# Swapping nanobody residues against an ArsR/SmtB family transcription factor

Target, an ArsR/SmtB family transcription factor from Photobacterium: MNTEQATTLFDSLSSGVRLDAWRLLVKAGFEGKVAGEMAREMDIAPNALSFHLKAMLHAGLVSVEQQGRFQRYRANIPVMMDLIAYLTENCCAGETDTECHPDKLSACCPDNRSKRN

Starting nanobody, numbered sequentially rather than by an antibody scheme: QVQLVESGGGLVQAGGSLRLSCAASGADLSFLDMTWFRQAPGKEREFVAAVMAKSGSTTYLPSVKGRFTISRDNAKNTVYLQMSSLKPEDTAVYYCGGSEYVDDDDGDYEEYWGQGTQVTVSS

Folding the sequences together gives this model.
């Protein structure tokens, strides 16, 4: 992943609607969710949500599967994990002998609360 | 057949105001989620505003929030877009859209579009 790819993902997520849609799809897991169902749950017009979902699709944040008349969307979890890895690569000035992972960052870098003392 | 007809477009000076109307026929507007979109030359269509049938809630494109107001008059089967503090970047063809769910299936919906009305904001 490079800076241009990362900024494309951030640009797409810089909308309250698109961020809410992303979180709803993460919660839906492997099943994903049909666009019309998402729109009803989010209380947003289906054609307005469709505009946002297409933007997220073009950015690579989601995938779509056509199921007859329905469009089923899923969160692209691998691309999000790649973005998090990109943001945290070489953390702590590269002073650890292990890769930094989101669930291990406190073991990799000092706790900011200890610095406030 | 559901028809949406926009009106009220035109030429206006920057800082001016304009009210767009979208009259519906062939459907009861009270059951439609109503939207406005716009398309500037050489650009993709972009969402502007929506008013929801069920909740009555409204949403706006951030760049127009506080300047544009969407409203509906169910008795006249019409939705409005009141535009104020207009800027040259608001120049576009404005399209009225509507959507309704087909039946008890939450995922299946119909959408309708008008032909558009031109808004031009001069400096």
């Amino acid at each position: 992943m490079n800076t241009e790819q990362a900024t494309t993902l951030f640009d797409s997520l810089s909308s309250g609607v698109r961020l809410d849609a992303w979180r709803l799809l993460v919660k839906a897991g492997f099943e994903g969710k049909v666009a019309g169902e998402m729109a009803r749950e989010m209380d947003i017009a289906p054609n307005a949500l469709s505009f946002h979902l297409k933007a997220m699709l073009h950015a690579g944040l989601v995938s779509v599967e056509q199921q007859g008349r329905f469009q089923r969307y899923r969160a692209n979890i691998p691309v999000m994990m790649d973005l998090i890895a990109y943001l945290t690569e070489n953390c702590c000035a590269g002073e650890t002998d292990t890769e930094c992972h989101p669930d291990k960052l406190s073991a990799c870098c000092p706790d900011n609360r200890s610095k406030r003392n | 057949q559901v028809q949406l007809v926009e009106s009220g477009g035109g030429l206006v000076q920057a800082g001016g105001s304009l009210r767009l109307s979208c009259a519906a026929s062939g459907a009861d507007l009270s059951f439609l989620d109503m939207t406005w979109f716009r398309q500037a030359p050489g650009k993709e269509r972009e969402f502007v505003a929506a008013v929801m049938a069920k909740s009555g809630s409204t949403t706006y494109l951030p760049s127009v929030k506080g300047r544009f107001t969407i409203s509906r008059d169910n008795a006249k089967n019409t939705v409005y877009l009141q535009m104020s503090s207009l800027k040259p970047e608001d120049t576009a063809v404005y399209y009225c859209g509507g959507s309704e769910y087909v039946d008890d299936d939450d995922g299946d919906y119909e959408e309708y579009w008008g032909q558009g009305t031109q808004v031009t904001v001069s400096s």

All structures here were modeled, and every binding outcome is a prediction drawn from them, not a measurement.

## Round 1: S57K and D104E

Ser57 in CDR2 grazed target Asp43, while Asp104 in CDR3 had no lasting contact. With both swaps made, binding was likely to be better, and this design became the incumbent, the best so far. Glu104 formed a backbone hydrogen bond to target Arg40, and Lys57 brushed target Met42 and Asp43. Each now offered a charge opposite to its neighbor's, so either may have helped.

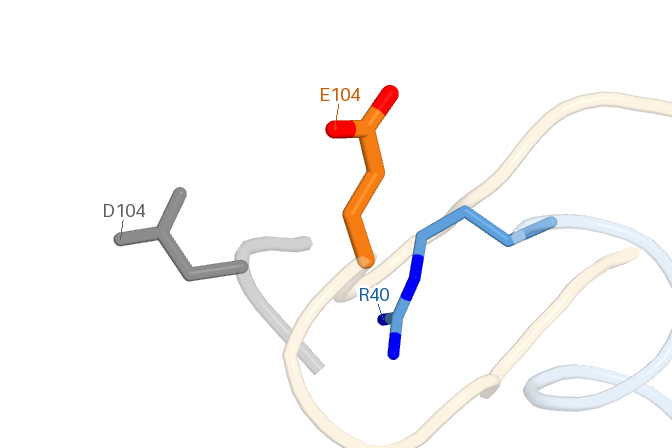
D104E near target Arg40, with the old binder laid onto the new pose, the old side chain gray, the new one orange and target residues blue. Only one of the repeated predictions is pictured each time, with dashes for its possible hydrogen bonds; the text follows the consensus of the predictions, so the two can differ.

## Round 2: G107S and D108I

In CDR3, Gly107 skimmed target Gly36, Glu37 and Phe70, and Asp108 made a salt bridge with target Arg69 while resting against Phe70. As far as predicted binding went, the pair was neutral, and the incumbent stayed. Both new residues lay against target Phe70, Ile108 also met Arg69, and binder Tyr109 gained a hydrogen bond to target Ser50. These gains perhaps offset the lost bridge.

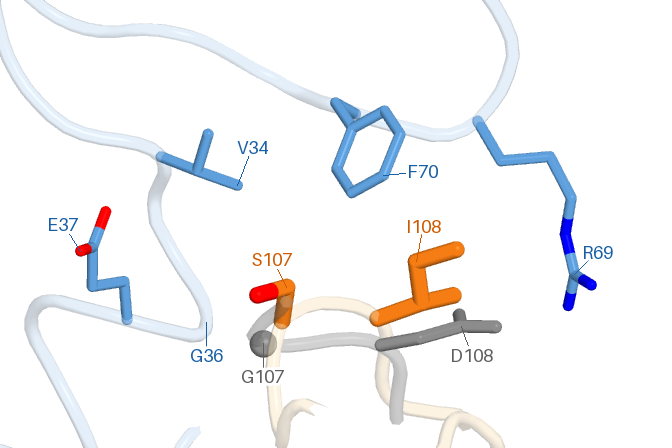
G107S and D108I with target Val34, Gly36, Glu37, Arg69 and Phe70.

## Round 3: M52A and D106E

Met52 in CDR2 lay across target Asp43, Ile44 and Ala45, and Asp106 in CDR3 leaned on target Phe70. The swapped nanobody was predicted to bind better and became the incumbent. Both new residues touched the target only lightly, but binder Lys57 gained a hydrogen bond to the backbone of target Met42. Removing methionine's bulk may have let CDR2 settle more favorably.

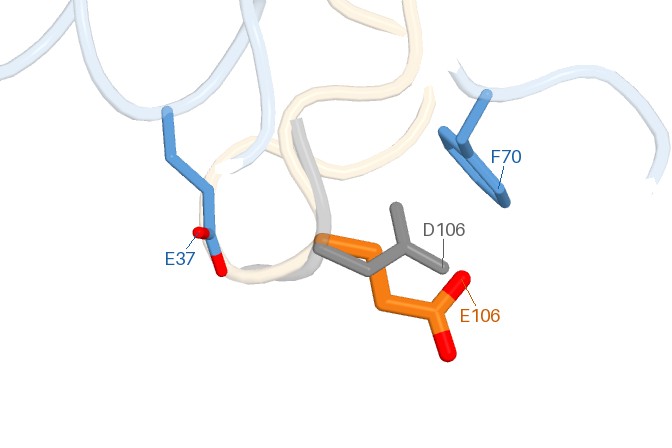
D106E beside target Glu37 and Phe70.

## Round 4: A50I and E111P

Ala50 in CDR2 lightly touched target Ala45 and Ala48, and Glu111 in CDR3 grazed target Asn47. These swaps were expected to lower affinity sharply and were dropped. The variant could not be placed reliably on the target. Branched isoleucine may have crowded the interface, or proline may have distorted CDR3.

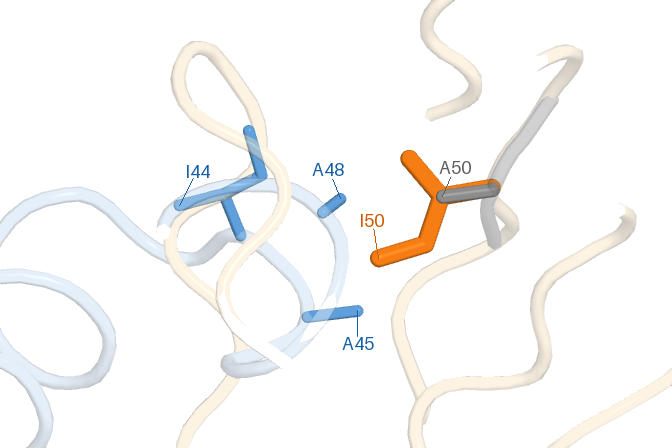
A50I near target Ile44, Ala45 and Ala48, with the variant laid onto the earlier pose.

## Round 5: A52E and G97A

Ala52 just reached target Asp43, and Gly97, at the base of CDR3, just reached target Asn47. Predicted affinity fell far below the incumbent's, so neither swap was kept. Glu52 hydrogen-bonded to the backbone of target Ala45 but brought its negative charge close to Asp43. Binder Thr35 and Trp113 also lost their packing against target Asn47. Repulsion, or crowding by Ala97's methyl group, could explain the decline.

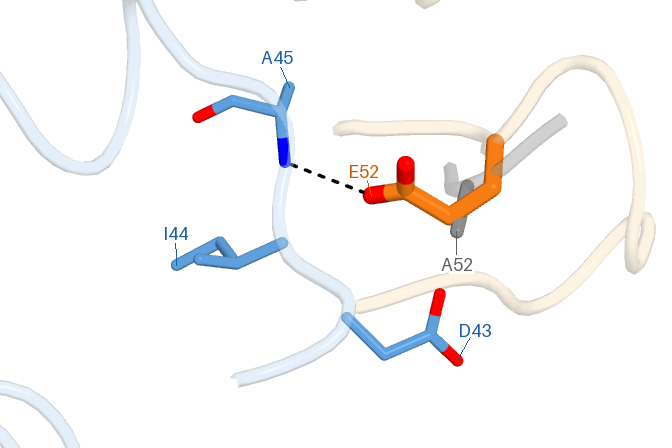
A52E with target Asp43, Ile44 and Ala45.

## Round 6: L32F, E100Y, E110R and E111D

Leu32 in CDR1 and Glu100 in CDR3 had no stable target contact. Glu110 formed a salt bridge with target Arg69, and Glu111 brushed target Asn47. With these swaps, binding was likely to be better, and the variant took over as incumbent.

Phe32 and Tyr100 remained off the target, Asp111 still brushed it, and Arg110 faced the like charge of target Arg69. Binder Lys57, Tyr101 and Glu104 lost hydrogen bonds, but binder Asp33 gained a salt bridge with target Arg40. That bridge may have helped, though the contacts do not fully explain the gain.

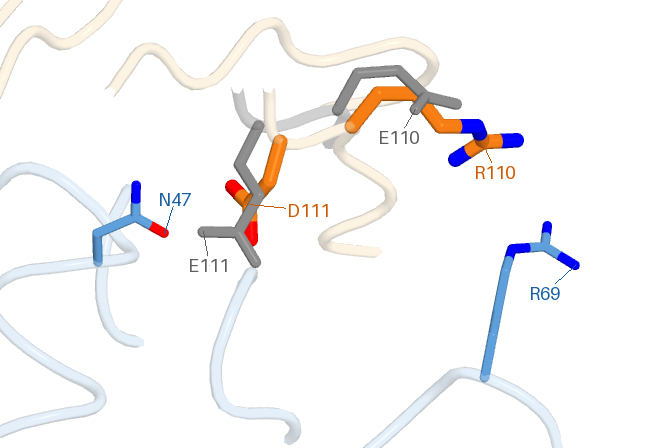
E110R and E111D with target Asn47 and Arg69.

## Round 7: S99H and Y109Q

In CDR3, Ser99 sat against target Pro46 and hydrogen-bonded to Asn47, while Tyr109 covered target Gly36 and Pro46. For predicted binding, the pair was strongly detrimental and was discarded. No dependable binding pose emerged. Histidine may have been too large for serine's place, and glutamine lacks the flat ring that suits glycine and proline surfaces.

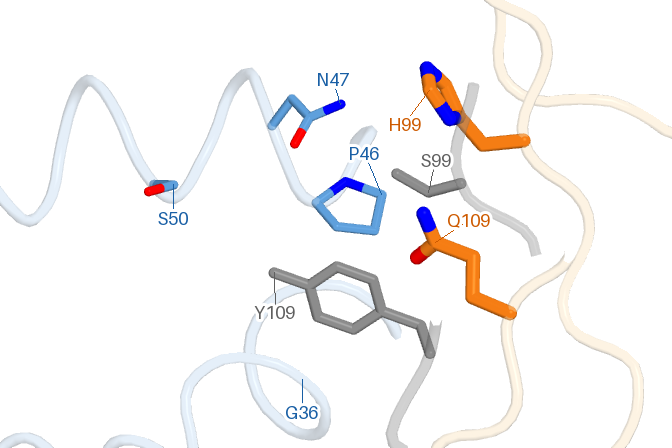
Y109Q and S99H with target Gly36, Pro46, Asn47 and Ser50.

## Round 8: T59A and Y109D

Thr59 in CDR2 skimmed target Ile44, and Tyr109 covered target Gly36 and Pro46. The variant was predicted to bind far worse, leaving the incumbent in place. Its position on the target was uncertain. Since Thr59 contributed little contact, the likelier cause was replacing an aromatic ring with a short, charged side chain over a nonpolar patch.

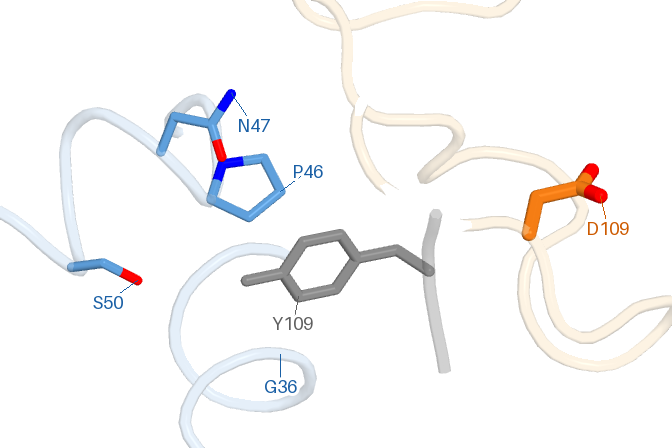
Y109D near target Gly36, Pro46, Asn47 and Ser50, with the variant laid onto the earlier pose.

## Round 9: D105Q and D111R

In CDR3, Asp105 grazed target Glu37 and Asp111 grazed target Asn47. The swaps were expected to reduce affinity greatly and were not kept. Gln105 and Arg111 made only light contacts. Binder Tyr101 and Glu104 regained hydrogen bonds to target Arg40, but binder Asp33 lost its bridge to that arginine and Ser99 slipped off target Pro46. Removing the acidic side chains may have shifted the loop.

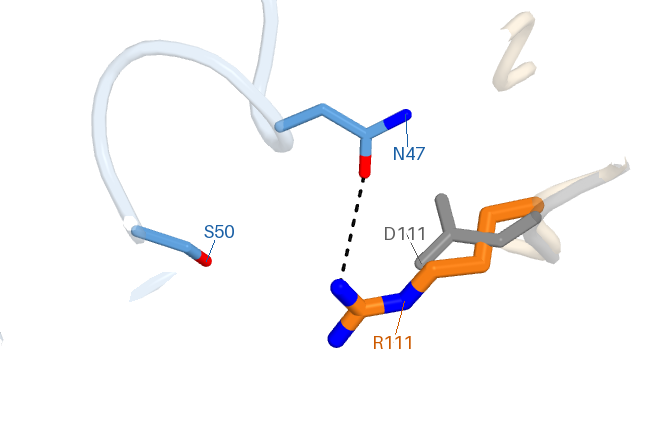
D111R beside target Asn47 and Ser50.

## Round 10: D33Q and G107I

Asp33 in CDR1 paired with target Arg40 and rested on Ala45 and Pro46. Gly107 skirted target Val34, Gly36, Glu37 and Phe70. Predicted affinity declined steeply, and the incumbent held. Gln33 preserved the packing but, being uncharged, could not form the salt bridge. Ile107 pressed against target Val34 and Phe70, which apparently did not make up for the lost charge or glycine's flexibility.

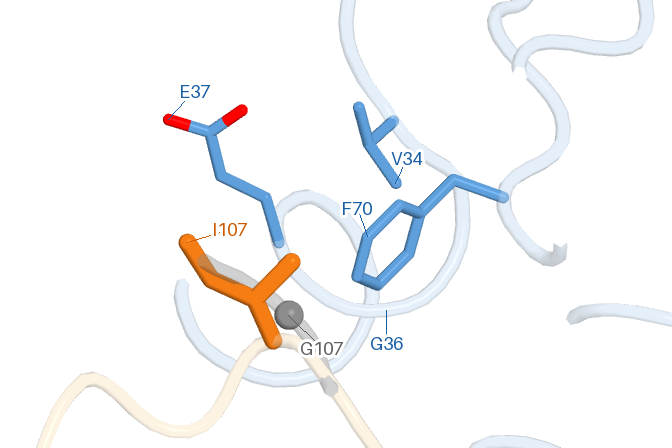
G107I with target Val34, Gly36, Glu37 and Phe70.

## Round 11: T59D and E106Y

Thr59 skimmed target Ile44, and Glu106 brushed target Val34, Glu37 and Phe70. With both swapped, binding was likely to be comparable, so the incumbent remained. Asp59 lightly touched target Val17, Ile44 and His52, while Tyr106 had the same faint contacts as glutamate. Both positions seemed peripheral enough to tolerate a change in charge.

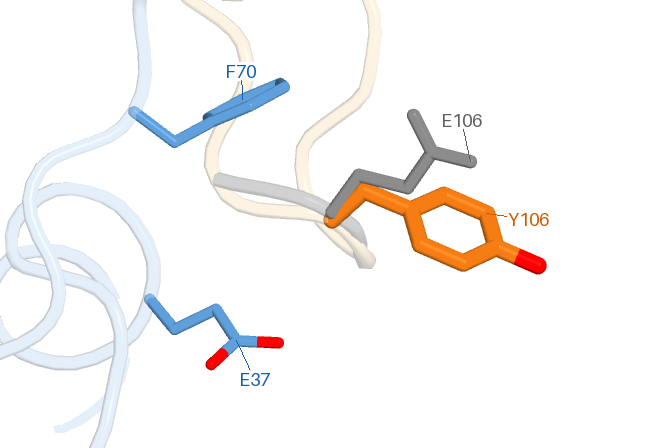
E106Y beside target Glu37 and Phe70.

## Round 12: Y109L and D111W

Tyr109 lay over target Gly36 and Pro46, with Asp111 at the edge of target Asn47. In terms of modeled binding, the swaps were highly detrimental and were dropped. The complex had no trustworthy arrangement. Leucine is hydrophobic but may not reproduce a ring's flat contact, and tryptophan may have been too bulky.

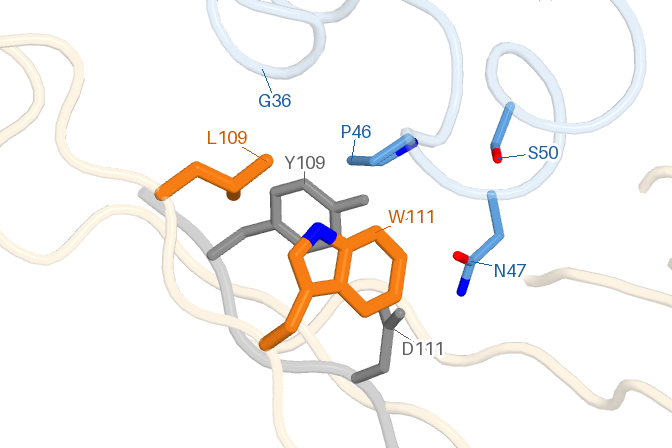
Y109L and D111W with target Gly36, Pro46, Asn47 and Ser50.

## Round 13: Y101Q, E104N, D108K and D111Y

Tyr101 in CDR3 nestled against target Gly36, Arg40 and Pro46, hydrogen-bonding to the Gly36 backbone. Glu104 leaned on target Arg40, Asp108 engaged target Arg69 and Phe70, and Asp111 grazed target Asn47. This nanobody was predicted to bind much worse and was set aside. It could not be positioned with confidence. Losing a central ring and placing lysine near target Arg69 were both plausible causes.

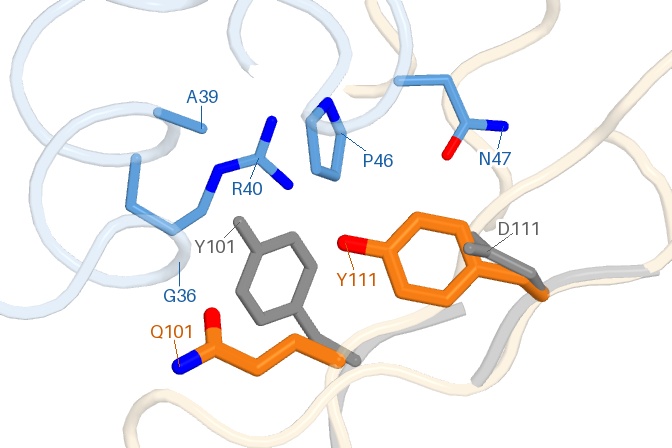
Y101Q and D111Y near target Gly36, Ala39, Arg40, Pro46 and Asn47, with the variant laid onto the earlier pose.

## Round 14: D33S and D111F

Asp33 bridged to target Arg40 and contacted Ala45 and Pro46, while Asp111 brushed target Asn47. The pair was expected to weaken affinity substantially and was discarded. Ser33 retained only the Ala45 contact. Phe111 settled against target Asn47, but framework Trp113 lost its hold there. The missing bridge or the displaced tryptophan probably outweighed the hydrogen bonds that binder Tyr101 and Glu104 regained.

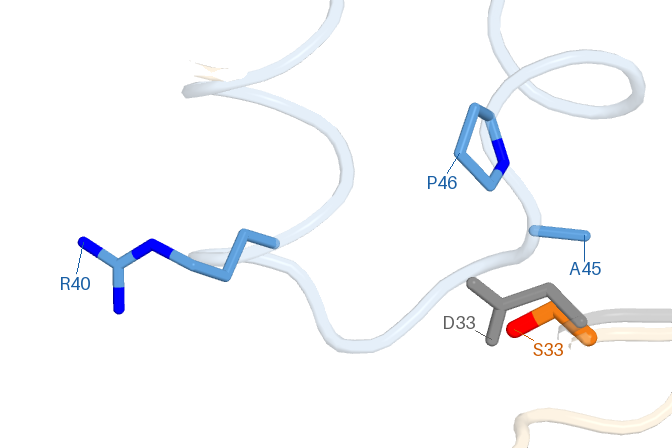
D33S with target Arg40, Ala45 and Pro46.

## Round 15: K57D and Y101E

Lys57 lightly touched target Met42 and Asp43, and Tyr101 fitted against target Gly36, Arg40 and Pro46. Computed affinity dropped far below that of the incumbent, which stayed. No reliable pose was found. Glutamate might suit an arginine, but it probably could not replace the ring's packing, and Asp57 may have repelled target Asp43.

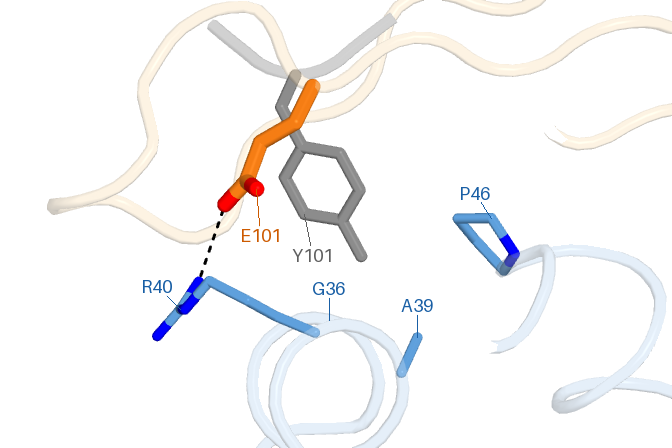
Y101E with target Gly36, Ala39, Arg40 and Pro46.

## Round 16: G97N, G107A, D108T and D111S

Gly97 and Asp111 grazed target Asn47, Gly107 skirted the target around Phe70, and Asp108 paired with target Arg69. With these swaps, binding was likely to be far poorer, and none was kept. The binding mode was unresolved. Round 2 had tolerated changes at 107 and 108, which cast some suspicion on the swaps beside target Asn47.

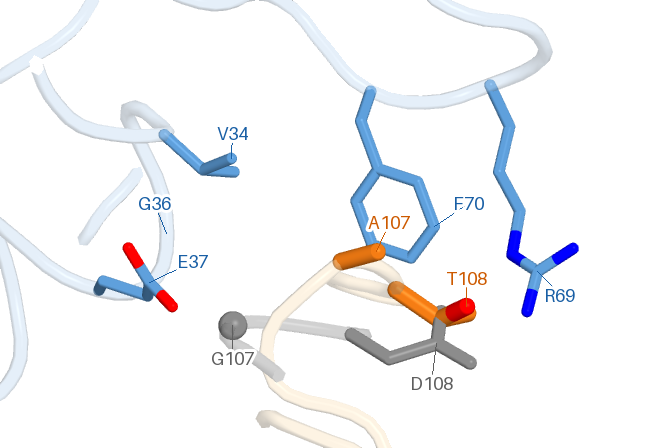
G107A and D108T near target Val34, Gly36, Glu37, Arg69 and Phe70, with the variant laid onto the earlier pose.

## Round 17: T59F and D105R

Thr59 and Asp105 made glancing contact with target Ile44 and Glu37, respectively. For predicted binding, the swaps were neutral, and the incumbent was retained. Phe59 rested against target Val17 and Ile44 without evident benefit, and Arg105 only brushed Glu37. Tolerance of this charge reversal suggested that D111R had been the costlier swap in round 9.

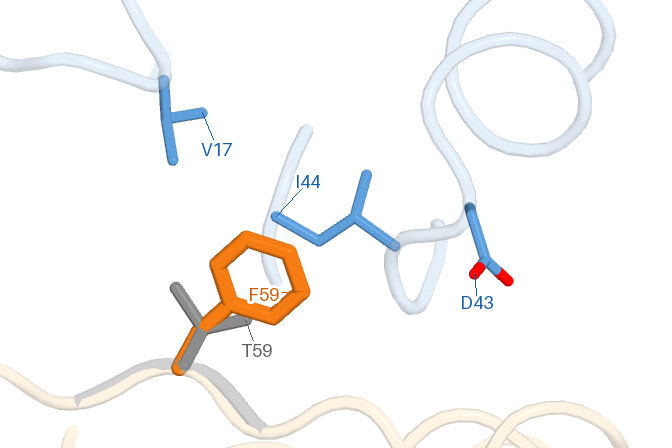
T59F with target Val17, Asp43 and Ile44.

## Round 18: D28T and F31N

Asp28 and Phe31 in CDR1 had no persistent target contact. The variant was predicted to bind about equally well and did not replace the incumbent. Thr28 and Asn31 also stayed clear of the target, which probably explained the indifference.

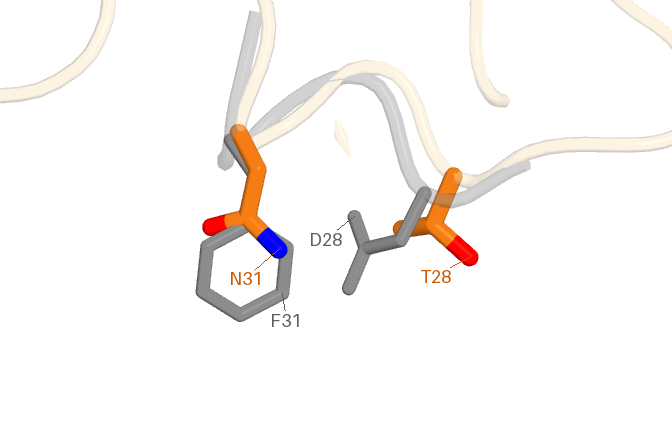
D28T and F31N, with no target residue close enough to be drawn.

## Round 19: A52T, S55A, E106T and Y109F

In CDR2, Ala52 grazed target Asp43 and Ser55 hydrogen-bonded to it. Glu106 brushed target Val34, Glu37 and Phe70, and Tyr109 covered target Gly36 and Pro46. The swaps were expected to lower affinity greatly and were dropped.

Ala55 lost the hydrogen bond, although Thr52 supplied another to target Asp43. Thr106 stayed peripheral, and Phe109 preserved the ring's packing. Binder Asp33 lost its salt bridge with target Arg40, a possible cause that could not be traced to a single swap.

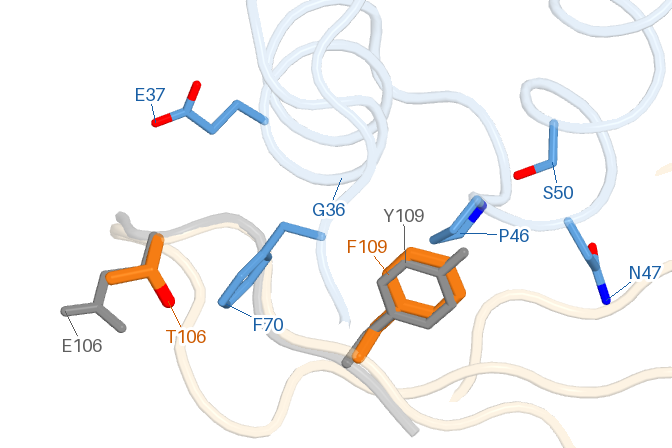
Y109F and E106T with target Gly36, Glu37, Pro46, Asn47, Ser50 and Phe70.

## The resulting nanobody

The best design overall came from round 6: QVQLVESGGGLVQAGGSLRLSCAASGADLSFFDMTWFRQAPGKEREFVAAVAAKSGKTTYLPSVKGRFTISRDNAKNTVYLQMSSLKPEDTAVYYCGGSYYVDEDEGDYRDYWGQGTQVTVSS

It carried L32F, M52A, S57K, E100Y, D104E, D106E, E110R and E111D. It had a confidently modeled interface and was predicted to bind far better than the start.

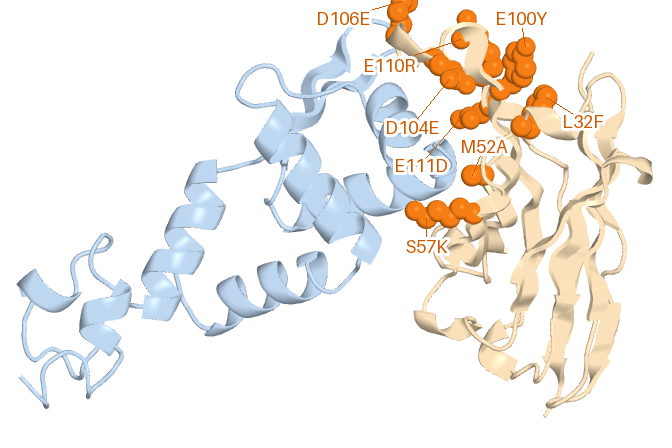
The final complex, with the target pale blue, the binder pale orange and side chains that differ from the start as orange spheres.

## What this target wants from a binder

Because swaps always came in groups, preferences at single positions are inferences. The predictions favor aromatic rings at binder positions 101 and 109, over target Gly36 and Pro46. Every variant lacking either ring lost a reliable pose. Phenylalanine at 109 kept the packing, but in a variant predicted to bind far worse, so tyrosine remains the safer choice.

Around those rings, the models favor Asp33 paired with target Arg40, and small hydroxyl side chains at 55 and 99 for target Asp43 and Asn47. Binder Asp108 suits target Arg69, though isoleucine was tolerated alongside Ser107. The framework contributes too: Phe37, Phe47 and Trp113 cover target Asn47, Ala48 and Phe51, while binder Glu44 pairs with target Lys54.

The predictions also favor keeping binder positions 50, 52 and 97 small, with aspartate at 111. They argue against acids facing target Asp43 and against extra bulk near target Asn47. Binder positions 28, 31, 59, 105 and 106 appear more permissive, and adding contact at the edge of the interface did not by itself promise tighter predicted binding.